Antibody Fv design against a maleylpyruvate isomerase N-terminal domain-containing protein

The site on this Micrococcales protein posed a problem of mixed chemistry. Its largely helical surface interleaved arginines, histidines and carboxylates with small hydrophobic patches, so a binder had to cover nonpolar groups without stranding the charges beside them. All structures and binding effects described here were computational predictions, not measurements.

Target sequence: MTEHASQLCRQAQARLMHRVVQLTDKDIRSPSLLPDWTVGHVLTHLARNADAHSRRLSGALHGRDVPKYESGQEQRRNEIQEGSTRSAREIIADLNVSMSHLEEIFTQCTSSRVA

Starting Fv: VH: QVQLQQSDAELVKPGASVKISCKASGYTYTKDESHWAKQKPEQGLEWIGYILDDFYLIKYNEKFKGKATLTADKSSSTAYMQLNSLTSEDSAVYFCKRAHLDHWGQGTTLTVSS VL: DIQMTQSPASLSVSVGETVTITCRASENIVGLLAWYQQKQGKSPQLLVYAAKNDNDGVPSRFSGSGSGTQYSLKINSLQSEDFGSYYCQHNLGGRWTFGGGTRLEIK

Computed backbone of the complex, before any changes:
Amino acid sequence: MTEHASQLCRQAQARLMHRVVQLTDKDIRSPSLLPDWTVGHVLTHLARNADAHSRRLSGALHGRDVPKYESGQEQRRNEIQEGSTRSAREIIADLNVSMSHLEEIFTQCTSSRVA
Amino acid sequence: QVQLQQSDAELVKPGASVKISCKASGYTYTKDESHWAKQKPEQGLEWIGYILDDFYLIKYNEKFKGKATLTADKSSSTAYMQLNSLTSEDSAVYFCKRAHLDHWGQGTTLTVSS
Amino acid sequence: DIQMTQSPASLSVSVGETVTITCRASENIVGLLAWYQQKQGKSPQLLVYAAKNDNDGVPSRFSGSGSGTQYSLKINSLQSEDFGSYYCQHNLGGRWTFGGGTRLEIK
Repeated sequence: MTEHASQLCRQAQARLMHRVVQLTDKDIRSPSLLPDWTVGHVLTHLARNADAHSRRLSGALHGRDVPKYESGQEQRRNEIQEGSTRSAREIIADLNVSMSHLEEIFTQCTSSRVA
Repeated sequence: QVQLQQSDAELVKPGASVKISCKASGYTYTKDESHWAKQKPEQGLEWIGYILDDFYLIKYNEKFKGKATLTADKSSSTAYMQLNSLTSEDSAVYFCKRAHLDHWGQGTTLTVSS
Repeated sequence: DIQMTQSPASLSVSVGETVTITCRASENIVGLLAWYQQKQGKSPQLLVYAAKNDNDGVPSRFSGSGSGTQYSLKINSLQSEDFGSYYCQHNLGGRWTFGGGTRLEIK
């Protein structure tokens, strides 16, 4: 079950990154389907969502109290806005890194439950 | 403006341990992986592993499990790699890199000699 | 683990020639491949990220291409400062694997 989820996450990461690696600086400045957001905003948002899931899952996996995962919504909005102005290289790296953290934590969940 | 500064070259005896540091300055992203690589003279690059303390993630190349121990101090933006039970096969240049940066640390030369 | 097979291991060429270096991955790495140049005694320097994109400040004579499992770095009209070693590296899923390297030498 957890191993199946880890495989699905890895497959989803690969599919997303296949499309994302082709994006140029011009592409990431382009309007998205969301009002007032560029493609850069959307990709940065996805990276920050992956970080949020990683923090929650990591806390659960290690049986730890992690009371301060993220700051409030204002800081999240600022992070997305600041992140949206980065180059394609930086956004691609950010998304790859954020998604790989989540995949690795799922893998650790699989290893912990084998017994 | 972002700099990755590694600790100075080391000359050590077989069987000893050494701890190499990599300090980031001018860089404020704290959720970044700190990677390490080894390069022996006249040879290619080998990935050792990475650490991301925020998520309690440490990943090693299987070849380096037991040889390398990765730690980090988030308050000083410094990553560390300890190498244990040194032999001449550990003589190499060791590089650090943050995953989000496009450049590497300057390298730390380790010489293990009797 | 993903294996990277880089070729050739060395090349002896003259200034002005065009060279191509290749990397084959043991499985699809979806374009998450970088090319580095390394001068003797120096750290690696990023040339190309995401298979096809020149890093800031990299001369246009360097170009990357490829997808899936096959990737190439082409250097057009080689300059004297281009001699050194070249490495490919994949970084899909946070795990890194380097190609064996290509030493580019003056003929």

HC and LC mark the binder's heavy and light chains, and residues without either label belong to the target. Numbering is sequential along each chain. Each trial was compared with the parent, the best design up to that point.

1. LC G94R, in CDR-L3, had a negative predicted effect. The glycine had only grazed S100, and the arginine variant could not be placed with confidence. This loop position may have needed glycine's small size or flexibility.

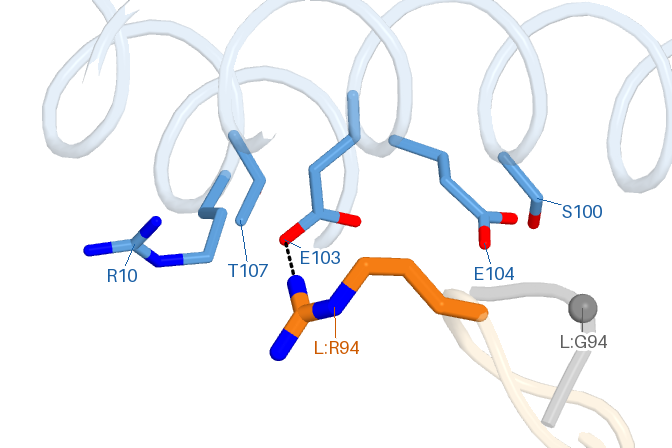
LC G94R near target R10, S100, E103 and E104, with the old side chain gray, the new one orange and target residues blue. Only one of the repeated predictions is pictured each time, with dashes for its possible hydrogen bonds; the discussion ignores those that don't recur across predictions.

2. LC V30Y in CDR-L1, with LC G93T in CDR-L3, was predicted to diminish binding greatly. The valine had rested against H18, and the glycine had lain loosely by Q13, N96, S100 and E103. Both substitutions added bulk, but no reliable pose emerged to show whether either caused crowding.

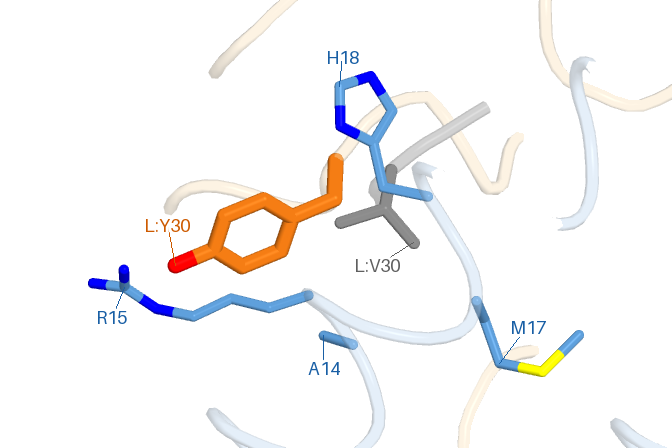
LC V30Y with target A14, R15, M17 and H18.

3. LC N53K, in CDR-L2, was predicted to boost binding and became the parent. The asparagine had scarcely reached V21, whereas lysine hydrogen-bonded to the backbone of V21 and L23 and lay against Q22. Its length and positive tip probably suited the carbonyls exposed where this helix ended. LC A50 also gained a backbone hydrogen bond to Q22, and HC D102 a salt bridge to R89.

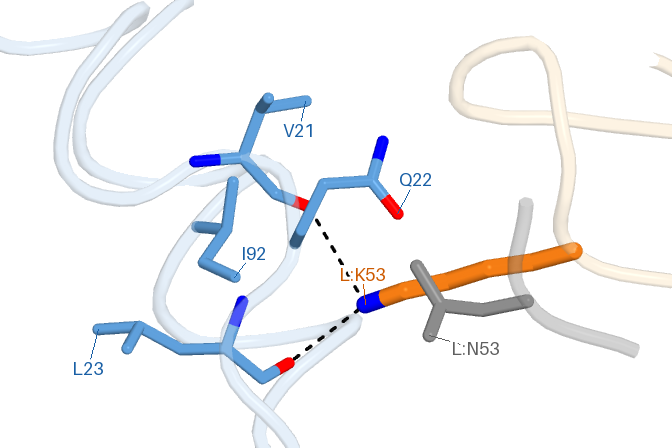
LC N53K with target V21, Q22 and L23.

4. HC Y56D in CDR-H2, paired with LC V30I, was inferior by the score. Aspartate replaced the tyrosine's packing and hydrogen bond at R64 with a salt bridge, and still touched H62. Isoleucine covered A14, M17 and H18, as valine had. Backbone hydrogen bonds from HC I58 to Q108 and LC A50 to Q22 disappeared, but this trial could not apportion the cost.

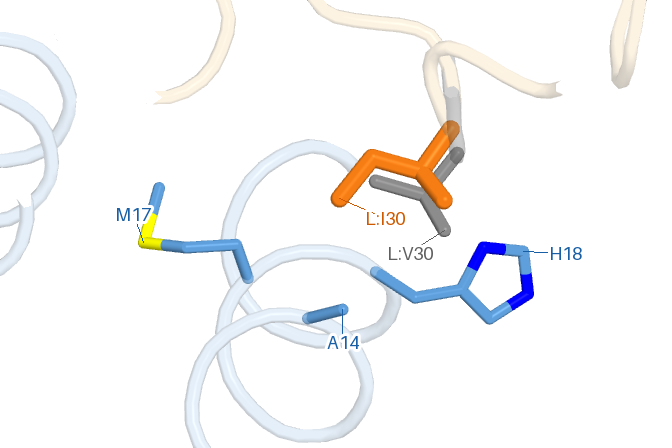
LC V30I with target A14, M17 and H18.

5. For LC Y49F in the framework together with LC K53R, the predicted effect was negative. Phenylalanine still lay against R89. Arginine kept the backbone bonds to V21 and L23 but lost the contact with Q22. Either the missing hydroxyl or the broader cationic group may have fitted less well.

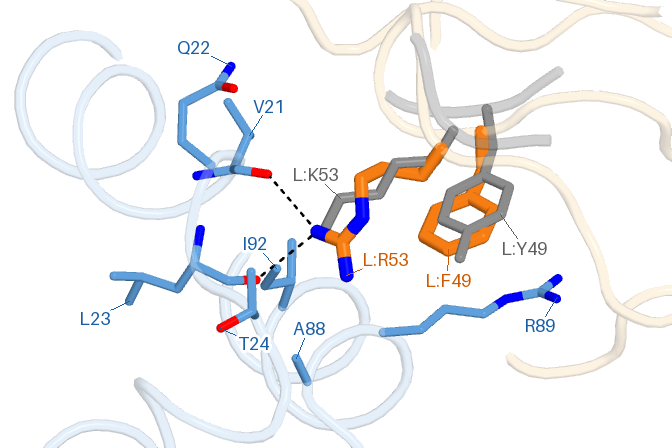
LC K53R and LC Y49F with target V21, Q22, L23 and R89.

6. LC Y49W with LC L92P, in CDR-L3, was predicted to diminish binding. Tryptophan extended the R89 contact to A88 and I92, while proline gave up the leucine's packing on Q13. LC L32 also left M17. The wider aromatic footprint apparently did not offset these losses.

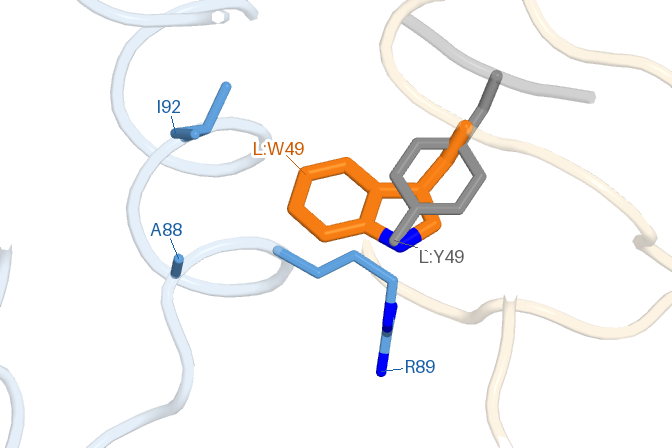
LC Y49W with target A88, R89 and I92.

7. HC D102Y, in CDR-H3, left the score essentially unchanged, and the parent was retained. A salt bridge to R89 gave way to aromatic packing on the same residue, while HC H100 gained a hydrogen bond to D94. Arginine can partner either a carboxylate or a ring, so the exchange may have been roughly even.

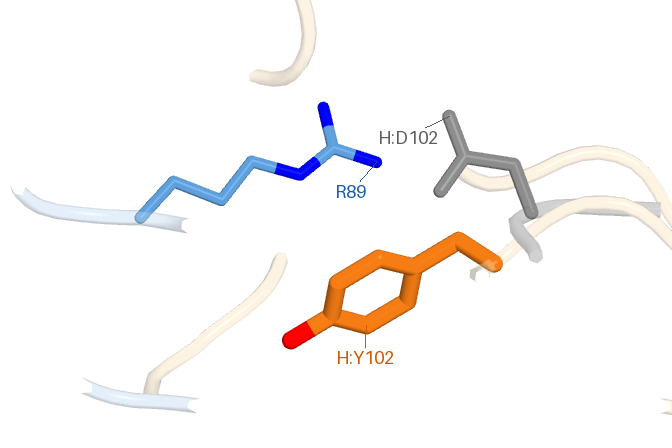
HC D102Y with target R89.

8. The combination of HC I58S, in CDR-H2, and LC V30Y came out inferior by the score. Serine lost the isoleucine's backbone hydrogen bond to Q108. Tyrosine kept A14 and H18 and added a backbone hydrogen bond to H18, but no longer touched M17. As in trial 2, its part could not be isolated.

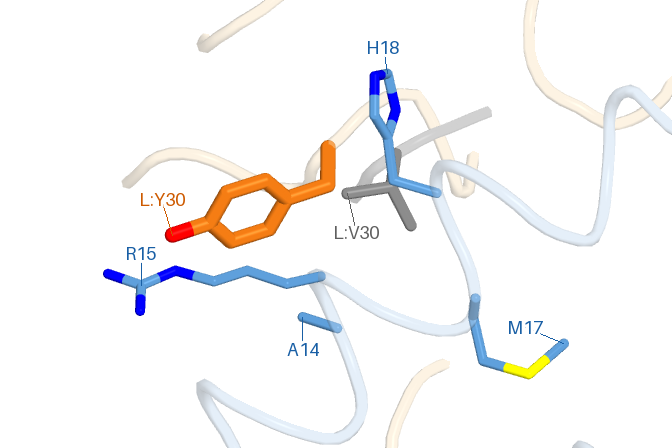
LC V30Y with target A14, R15, M17 and H18.

9. HC F55Y and HC I58F, both in CDR-H2, had a negative predicted effect. Tyrosine retained S54, R55, H101 and the backbone bond to S58, but lost the packing on D51 and I105. HC F58 preserved the Q108 bond. The added hydroxyl may have unseated a well-fitted ring, although the second substitution clouded that inference.

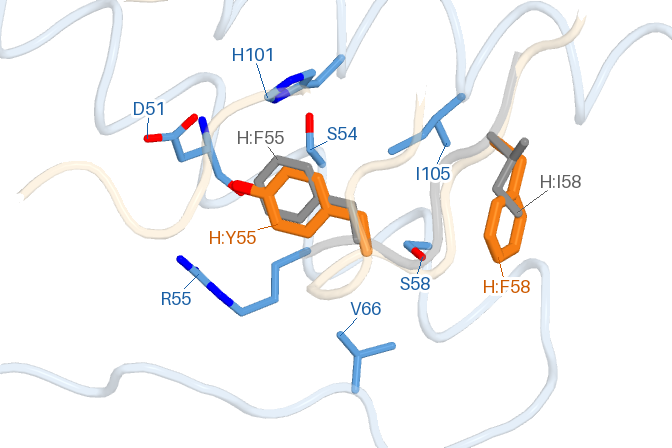
HC F55Y and HC I58F with target D51, S54, R55, S58, H101 and I105.

10. On its own, LC V30I was predicted to diminish binding. It touched the same A14, M17 and H18, so local contacts did not explain the result. The backbone bonds to Q22 and Q108 and the R89 salt bridge were lost, suggesting that one extra methylene shifted the whole Fv. This could also have accounted for trial 4.

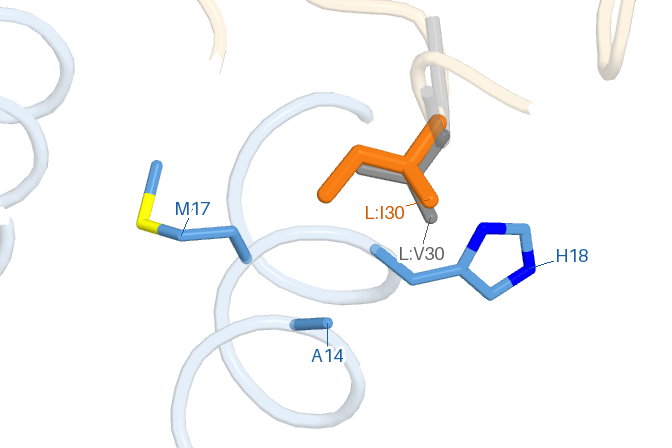
LC V30I with target A14, M17 and H18.

11. LC Y49Q plus LC G93M proved inferior by the score. Glutamine stayed against R89, and methionine settled on S100 and E103, which glycine had only brushed. However, LC K53 lost its bond to V21 and LC A50 its bond to Q22, which probably outweighed the new packing.

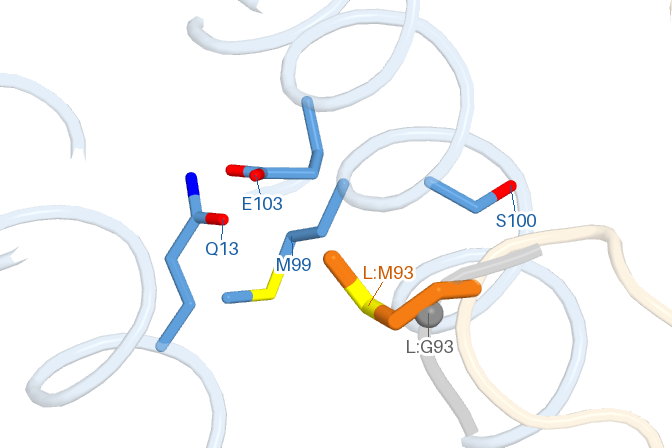
LC G93M with target Q13, M99, S100 and E103.

12. The predicted effect of HC H100F, in CDR-H3, with LC V30I was negative. Phenylalanine covered A93, D94 and V97, where histidine had only skimmed V97. Isoleucine lost A14, and both LC A50 and LC K53 lost contacts with Q22. Since LC V30I was unfavorable alone, the phenylalanine's own effect remained unclear.

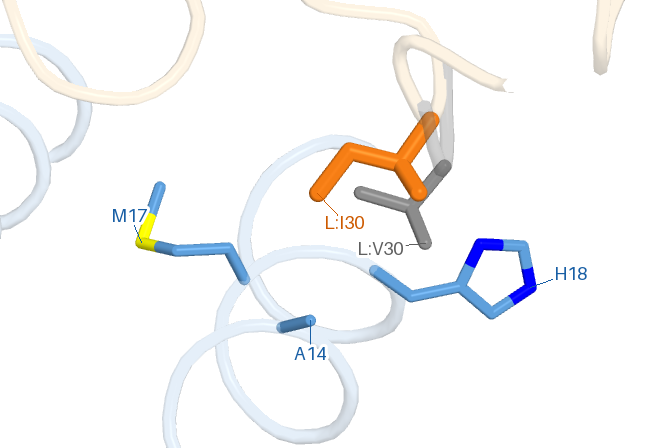
LC V30I with target A14, M17 and H18.

13. HC Y56D with HC H100P was superior by the score, and both were carried forward. Aspartate formed a salt bridge with R64 in place of the tyrosine's contacts with H62 and R64. Proline nestled against A93 and V97, though HC D102 lost its R89 salt bridge. Charge pairing and a compact nonpolar ring were plausible benefits, but neither was tested alone.

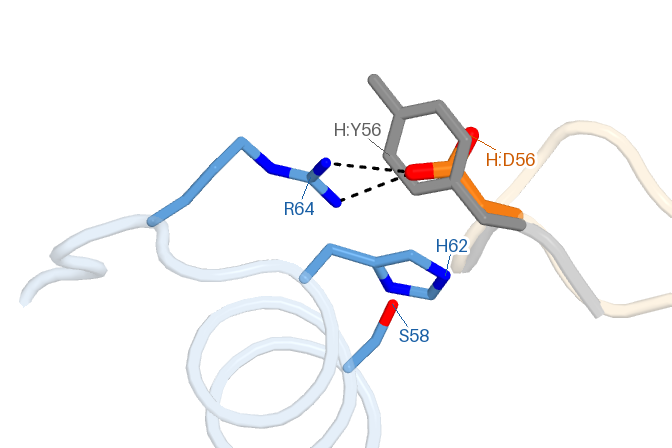
HC Y56D with target S58, H62 and R64.

14. LC G31M in CDR-L1, alongside LC Y49W, was predicted to diminish binding. Glycine had lain loosely by V21, and methionine merely brushed H18, V21 and Q22. Tryptophan touched only R89, as tyrosine had. LC A50 and LC K53 again lost their Q22 contacts, so the extra bulk may have displaced CDR-L2.

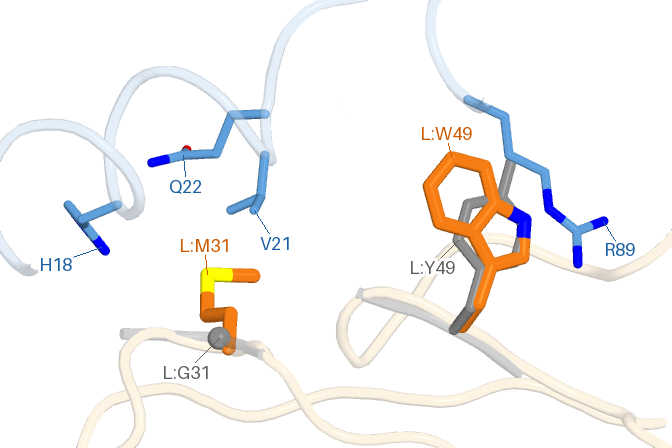
LC Y49W and LC G31M with target H18, V21, Q22 and R89.

15. LC G93S and LC R95S, both in CDR-L3, had a neutral predicted effect and were not kept. LC S93 hydrogen-bonded to Q13 and E103, which glycine had only grazed. LC S95 removed a positive charge near R10 but found no steady partner. These seemingly helpful changes may have counted for little at a solvent-exposed edge.

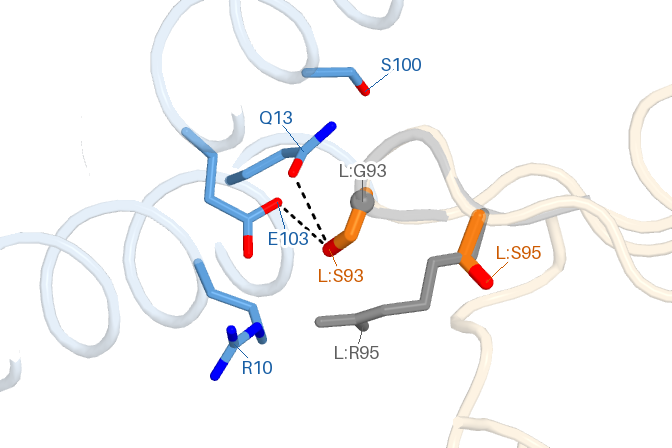
LC G93S and LC R95S with target R10, Q13, S100 and E103.

16. HC E33D in CDR-H1, with LC G93R, was predicted to boost binding, and both were kept. The shorter aspartate preserved the hydrogen bond and packing at H101, and HC Y50 newly pressed against that histidine. Unlike glycine, the arginine packed on R10, despite their like charges. Closer enclosure of H101 or arginine stacking could have helped, but the contacts did not settle which.

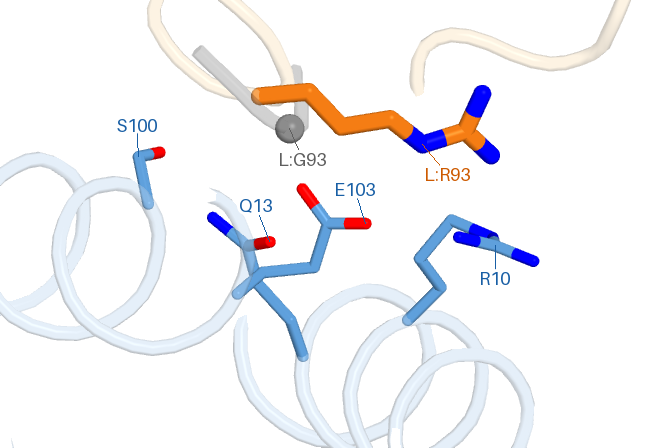
LC G93R with target R10, Q13, S100 and E103.

The best design came from trial 16 and carried HC E33D, HC Y56D, HC H100P, LC N53K and LC G93R. It was far superior to the start by the score, with a confidently predicted interface.

Final Fv: VH: QVQLQQSDAELVKPGASVKISCKASGYTYTKDDSHWAKQKPEQGLEWIGYILDDFDLIKYNEKFKGKATLTADKSSSTAYMQLNSLTSEDSAVYFCKRAPLDHWGQGTTLTVSS VL: DIQMTQSPASLSVSVGETVTITCRASENIVGLLAWYQQKQGKSPQLLVYAAKKDNDGVPSRFSGSGSGTQYSLKINSLQSEDFGSYYCQHNLRGRWTFGGGTRLEIK

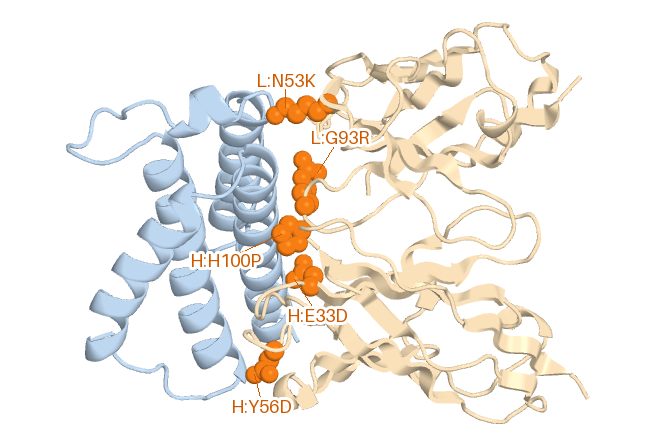
The final complex, with the target pale blue, the binder pale orange and side chains that differ from the start as orange spheres.

The predictions favored a hydrophobic center with polar anchors around it. HC Y50, HC L52, HC F55 and HC L57 surrounded H101, with a short carboxylate at HC 33 bonded to it. Acidic HC D56 met R64, basic HC K59 met E104, and compact HC P100 lay on A93 and D94. On the light chain, LC V30 and LC L32 covered the A14 to V21 stretch, LC Y49 lay on R89, and LC K53 bonded to the V21 and L23 backbone. That lysine was the only gain traced to a single substitution.

The predictions disfavored enlarging LC V30 or putting arginine at LC 94. Designs replacing LC Y49 or HC F55 also fared worse, though always with a second substitution present. Above all, extra local contact was not favored when it came with the loss of the backbone hydrogen bonds to Q22 or Q108.